Researcher: A phenylalanine sits on a helix of this site, beside a valine-rich loop and among many glutamates. The target is a NUDIX domain-containing protein, with this sequence: MQSLRQAVSVIVHDEKIGGIATIHYAAASWSEGPAWTIPGGKVEEGERLDEAAARELFEETGLVVVAEDLRLVHTIQVREGWDGLGPFLLSVFATTSWTGTLTNTEPDKHLAVVWSDAAALPRPMFPTSHQALASYLNGGRGFSTHGWDADVDPRALVGA

The starting design is a 77-residue minibinder: MDRLIRRLRELARELARAFRGNPNDRAAYAALLMMFKALRAAARLNKRRKRSRRDRDRDRDDDDIDDFFGFFNRRRS

Predicted starting complex, target first:
Amino acid sequence: MQSLRQAVSVIVHDEKIGGIATIHYAAASWSEGPAWTIPGGKVEEGERLDEAAARELFEETGLVVVAEDLRLVHTIQVREGWDGLGPFLLSVFATTSWTGTLTNTEPDKHLAVVWSDAAALPRPMFPTSHQALASYLNGGRGFSTHGWDADVDPRALVGA
Amino acid sequence: MDRLIRRLRELARELARAFRGNPNDRAAYAALLMMFKALRAAARLNKRRKRSRRDRDRDRDDDDIDDFFGFFNRRRS
């Protein structure tokens, strides 16, 4: 039986300033160059999705959330990712409550960790982060797919 | 070991609540950081233990997704 691969990401939304916590991810061997994303990562064996989301947020930004306060706001069914890996399910959580100060905790990996303007999201952005943010900010249906359209390059960054 | 890792995750959630209640508490923040480091180490050891059992039971692992999303360079550092 093949295990379902899962990842999570987190939209931290400061409604007072109209900001989204974002990460400027440095280029890696599988990416075409630096790109913007939201905090997130792989779900570990035996880890709840909301626990993984809270953990990744803390590890990457220093922001602390209580896992049970996160709300699932979007799901993406990925058939094929940027590096040809697939399939997996991406669960996107959101919160407007946190404690701590947004911090670049991994400066060797991340060029910046900042509050980005929700009305003018930074570019270029990973397509899954963009899909989730667009759905969350504009009242979308809470579901999307990635890598299912043969005519669309799954590696294309938004706004590159 | 699965039960112990689950209990450690419960404690991490409690530390997160404590820090939420006192966000200037540097000791609570440090404890949370140490707890997540311990959880990562314990989960990795437990995963290796389970892979060893599965290898005796003959399955190939299919979990090398370390680089999708660009979130996964942590394994290399």

How do they meet?

Modeller: That phenylalanine is target F58, covered by Y29, L32, L33 and F36 of binder helix 2. Binder helix 1 lies over target V64 and V66 and pairs arginines with nearby acids, while the tail reaches target A7 and F88. The structures are modelled, so every binding effect is a prediction, not a measurement.

Researcher: Take the start as our reference. Is binding lost when the binder has R to K at position 40, A to R at 43, N to R at 46 and F to Q at 68?

Modeller: No, a gain is predicted, and this mutant becomes the reference. The pose shifts. Binder Q68 gives up phenylalanine's contact with target F88 and hydrogen-bonds to target Y25, T37 and the I38 backbone. Binder R43 forms salt bridges with target E44 and E59, K40 switches from target E59 to E106, and R46 makes little contact. The polar pairings plausibly help, but no mutation is isolated.

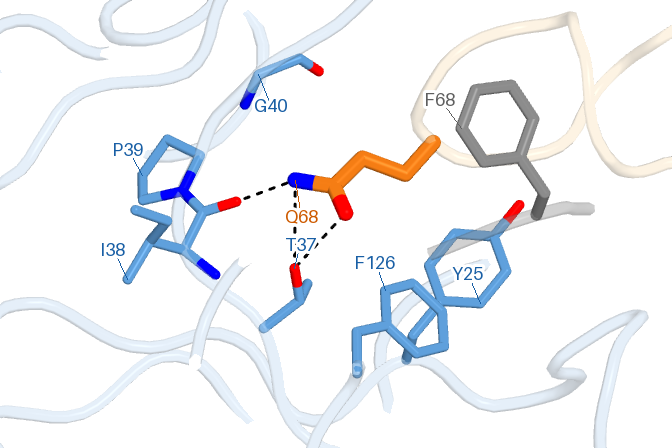
F to Q at position 68, old side chain gray and new orange, with target Y25, T37 and I38 in blue. Only one of the repeated predictions is pictured each time, with dashes for its possible hydrogen bonds; the discussion ignores those that don't recur across predictions.

Researcher: Is binding better after A to G at position 16 and F to M at 19, or not?

Modeller: Not. It's predicted to be worse. Binder residue 19 leaves target V64 and T99 for V66 as the pose moves. Glycine may also loosen helix 1.

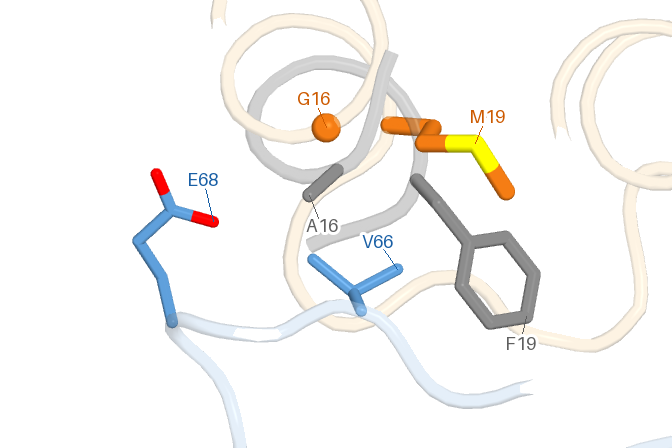
A to G at position 16 and F to M at 19, with target V66 and E68.

Researcher: Do P to D at position 23, L to F at 33, K to I at 40 and R to Q at 76 make the association less stable?

Modeller: Yes, far less, by prediction, with no reliable placement. In the reference, binder P23 touches target T99, L33 meets target F58, and K40 pairs with target E106, a salt bridge isoleucine cannot make.

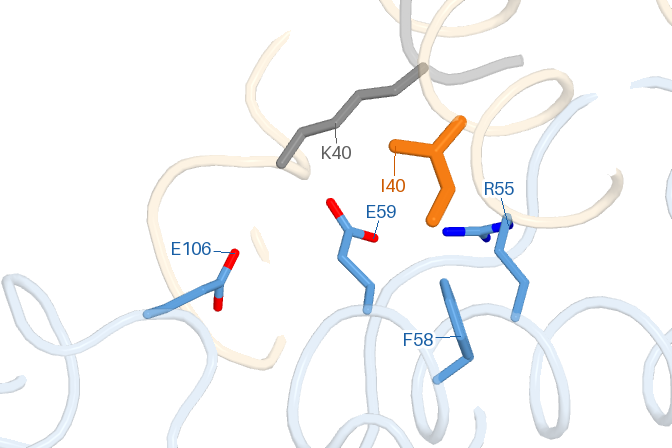
K to I at position 40, with target F58, E59 and E106.

Researcher: Is binding lost with F to L at position 19 and F to Y at 36?

Modeller: No, predicted binding improves, making this the reference. Binder L19 keeps target V64, and Y36 keeps target R55 and F58. Elsewhere, binder A16 settles against target V66, L32 regains target F58, and Y29 hydrogen-bonds to the target G62 backbone, suggesting that both helices seat better.

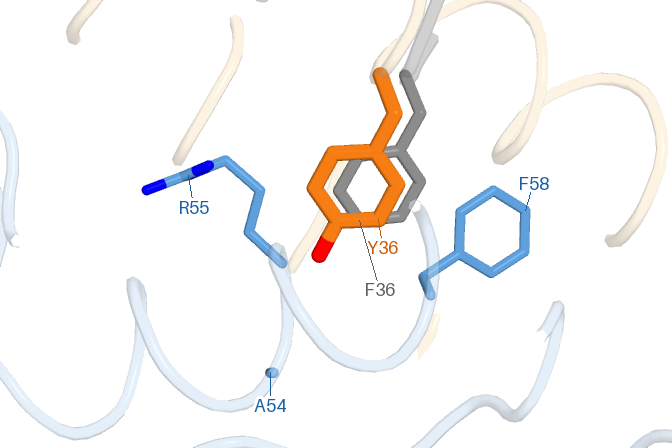
F to Y at position 36, with target A54, R55 and F58.

Researcher: Is binding better after L to F at position 19, R to V at 20 and N to I at 73, or not?

Modeller: Not. It's predicted to be far worse. In a shifted pose, binder residue 19 loses target V64, residue 20 loses target V66 and its salt bridge to D69, and residue 73 leaves target W30.

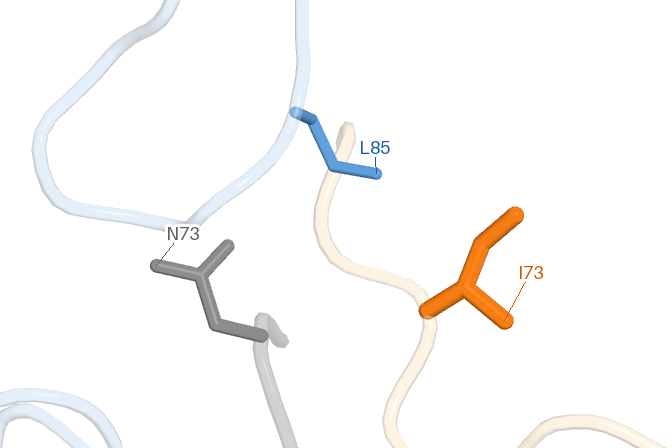
N to I at position 73, with target L85.

Researcher: Do R to D at position 9, F to L at 69, R to S at 74 and R to Y at 75 destabilize the association?

Modeller: No, computed stability is about the same. Binder residue 9 loses its hydrogen bond to target G46 and faces like charges at E47 and E51. New packing, binder L69 on target F88 and Y75 on target K42, may compensate.

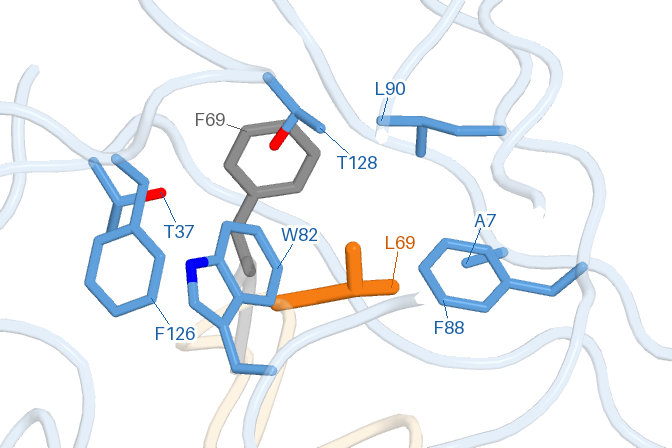
F to L at position 69, with target T37, F88, L90 and F126.

Researcher: Is binding lost with R to N at position 20, P to L at 23 and R to Q at 75?

Modeller: Yes, predicted binding declines sharply, and the pose is uncertain. Asparagine lacks the reach and charge that binder R20 offers target D69, though replacing binder P23, against target T99, could also matter.

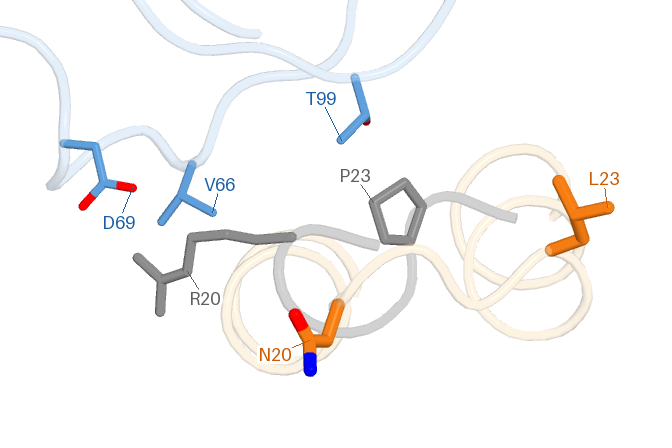
R to N at position 20 and P to L at 23, with target V66, D69 and T99.

Researcher: Is binding better after A to F at position 16, R to N at 17, D to W at 66 and F to M at 71, or not?

Modeller: Not. The prediction is far worse, without a dependable structure. Binder F16 may crowd target V66, and the charges pairing binder R17 with target E68 and binder D66 with target K109 are gone.

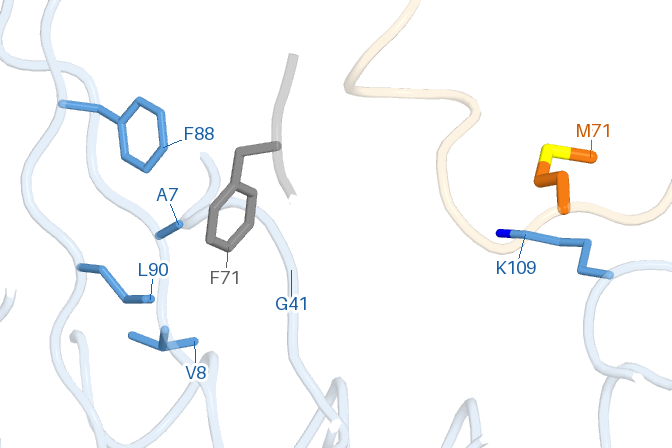
F to M at position 71, with target A7, G41, F88 and L90.

Researcher: Do L to A at position 32 and F to I at 71 make the association less stable?

Modeller: No, modelled stability hardly changes. Binder A32 only grazes target F58, and I71 abandons target A7, G41, F88 and L90. A new salt bridge from binder R46 to target E44 may offset that.

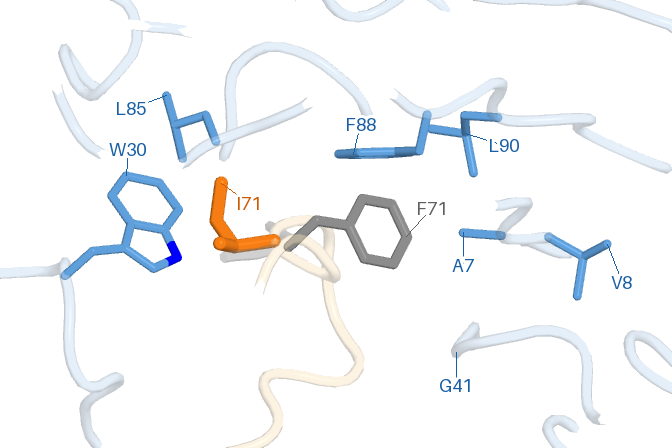
F to I at position 71, with target A7, G41, F88 and L90.

Researcher: Is binding lost with E to R at position 10, L to F at 19, R to K at 20 and R to A at 54?

Modeller: Yes, it's predicted to decline. Binder K20 retains target D69, F19 touches target V64 and T99, and positions 10 and 54 stay off the interface. However, binder A16 loses target V66 and Y29 loses target G62. Both contacts arrive alongside L19, so leucine may seat the helices better.

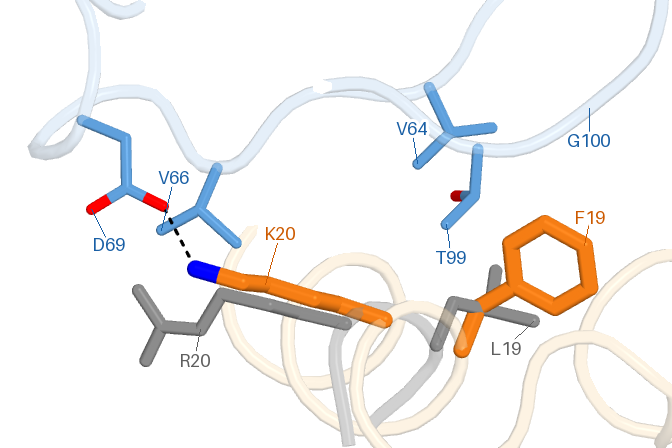
L to F at position 19 and R to K at 20, with target V64, D69 and T99.

Researcher: Is binding better after F to E at position 69 and R to M at 76, or not?

Modeller: Not better; essentially unchanged in the prediction. Binder residue 69 trades packing on target T37, L90 and F126 for a salt bridge with K109, while binder F72 moves onto target G40 and G41. The tail seems adaptable.

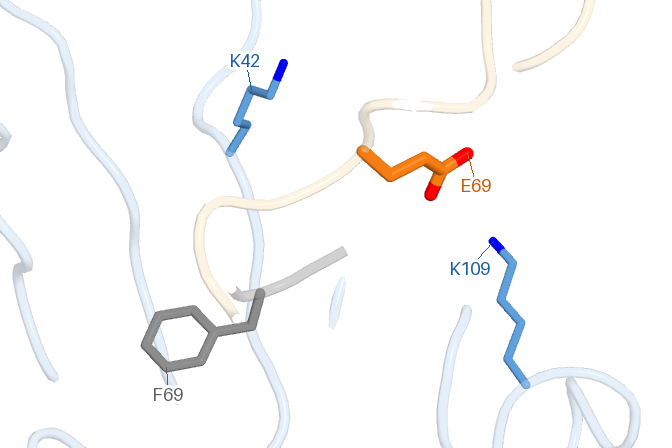
F to E at position 69, with target K42 and K109.

Researcher: Do R to V at position 9 and D to L at 63 weaken the association?

Modeller: No, expected stability is similar. Binder V9 rests on target E51 instead of hydrogen-bonding to G46. The salt bridges from binder D63 to target K42 and binder K40 to target E106 disappear, so neither looks essential.

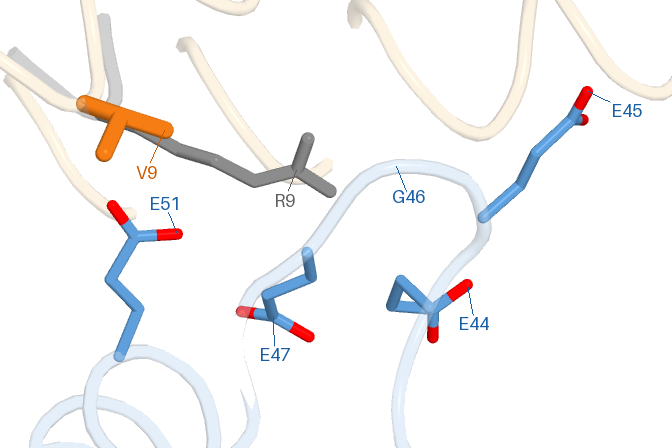
R to V at position 9, with target G46, E47 and E51.

Researcher: Is binding lost with R to L at position 20, P to Y at 23, R to L at 43 and D to H at 66?

Modeller: Yes, a steep decline is predicted, with no trustworthy pose. Binder R20 and D66 lose the charges that pair with target D69 and K109, and L43 puts a hydrocarbon where arginine meets target E44. Their shares cannot be separated.

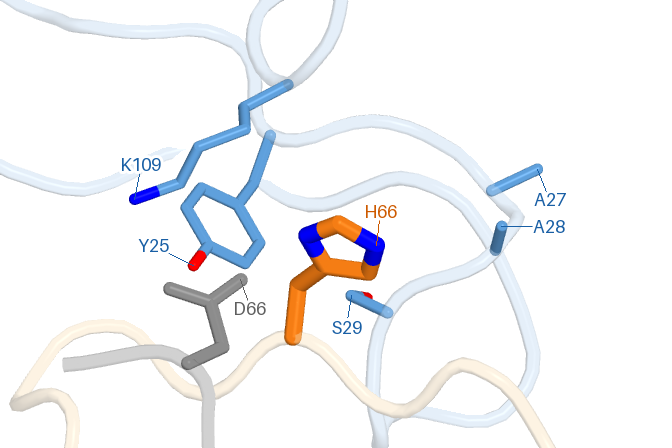
D to H at position 66, with target Y25 and K109.

Researcher: Is binding better after L to Y at position 33, R to K at 43 and F to Y at 72, or not?

Modeller: Not better; predicted binding holds level. Binder residues 33 and 43 keep target F58 and E44, and binder Y72 picks up target W30, while binder F71 loses target A7.

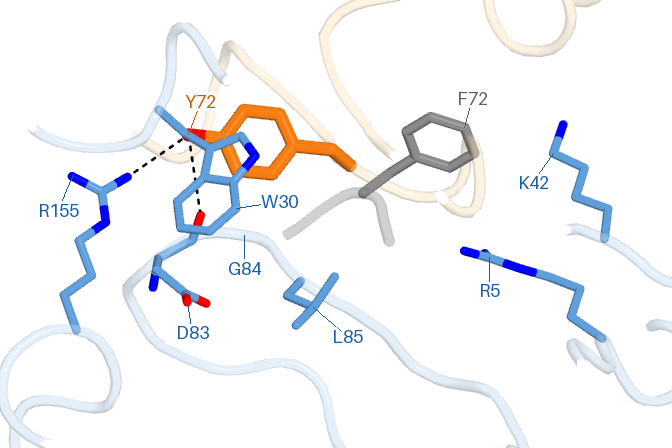
F to Y at position 72, with target W30 and L85.

Researcher: Do L to I at position 32 and F to Y at 71 make the association less stable?

Modeller: No, computed stability is about the same. Binder I32 keeps target V64 but leaves F58, and Y71 exchanges target F88 and L90 for G40 as the pose adjusts.

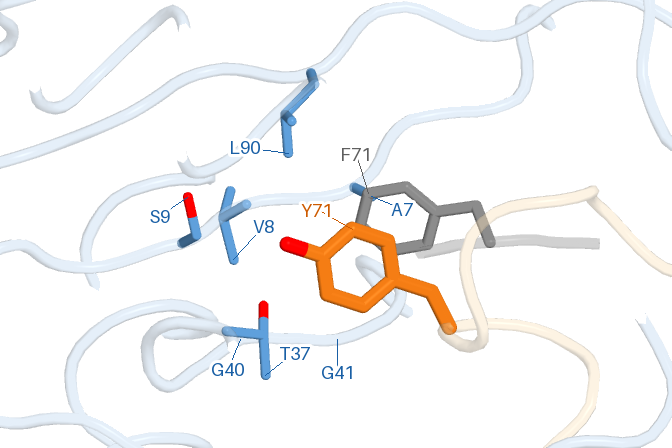
F to Y at position 71, with target A7, G40 and G41.

Researcher: Is binding lost with A to V at position 16, D to N at 63 and R to F at 76?

Modeller: Yes, predicted binding falls greatly. Binder V16 adds target V64, but the pose shifts, R17 leaves target V66, and N63 loses target K42. These contacts don't explain so large a drop; bulk at 16 may displace helix 1.

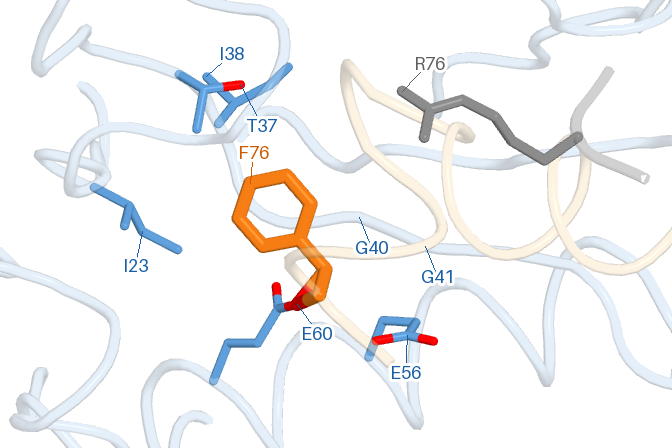
R to F at position 76, with target T37, G40 and E56.

Researcher: Is binding better after L to V at position 32, L to A at 33 and D to G at 67, or not?

Modeller: Better, yes, by prediction, and this becomes the reference. Binder V32 keeps target V64, and A33 keeps target F58. Binder G67 sheds a negative charge near target E44 and E56, and its backbone hydrogen-bonds to target Y25. Binder R9 gains salt bridges to target E44 and E47. Relieved repulsion is a plausible contributor.

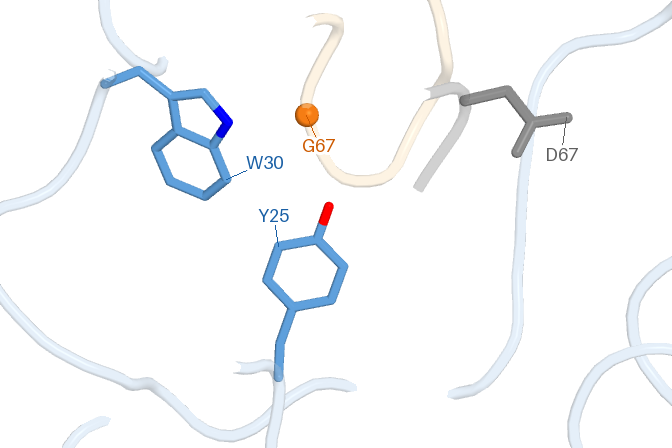
D to G at position 67, with target Y25 and W30.

Researcher: Do A to Y at position 16, Q to H at 68 and F to I at 72 destabilize the association?

Modeller: Yes, severely in the prediction, which finds no convincing arrangement. Binder Y16 may not fit against target V66, and H68 may not reproduce glutamine's hydrogen bonds to target T37 and I38.

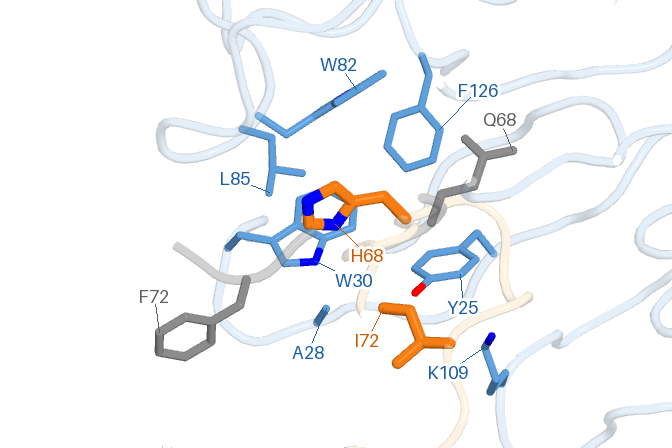
Q to H at position 68 and F to I at 72, with target Y25, W30 and F126.

Researcher: Which design is best overall?

Modeller: The reference carrying L19, V32, A33, Y36, K40, R43, R46, G67 and Q68. Its modelled interface is confident, and its predicted binding is far better than the start's. Its sequence is: MDRLIRRLRELARELARALRGNPNDRAAYAAVAMMYKALKAARRLRKRRKRSRRDRDRDRDDDDIDGQFGFFNRRRS

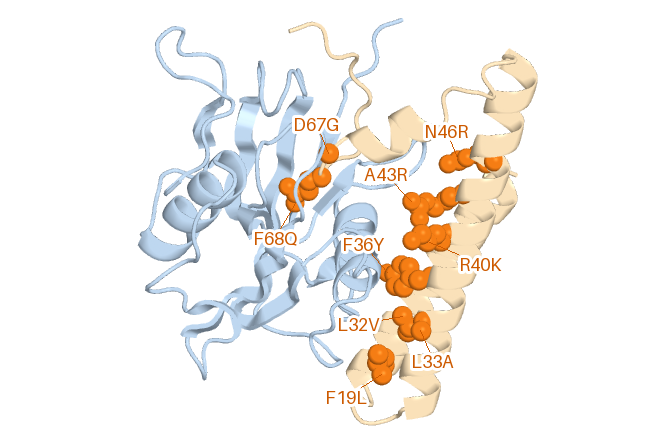
The final complex, target pale blue and binder pale orange, with side chains that differ from the start as orange spheres.

Researcher: What does this target want from a binder?

Modeller: The predictions favor hydrophobic cover for target F58, V64 and V66: binder Y29, Y36 and L19, with small side chains sufficient at 32 and 33. They favor alanine at binder position 16, arginine at 20 for target D69, and positive residues at 13, 17 and 43 facing target glutamates. In the tail, they favor G67 and Q68 for hydrogen bonds to target Y25, T37 and I38, while binder positions 69 and 71 tolerate change. They argue against bulk at 16, replacing binder R20 or P23, and an acid at 67, although each lesson is inferred from mutations made in groups.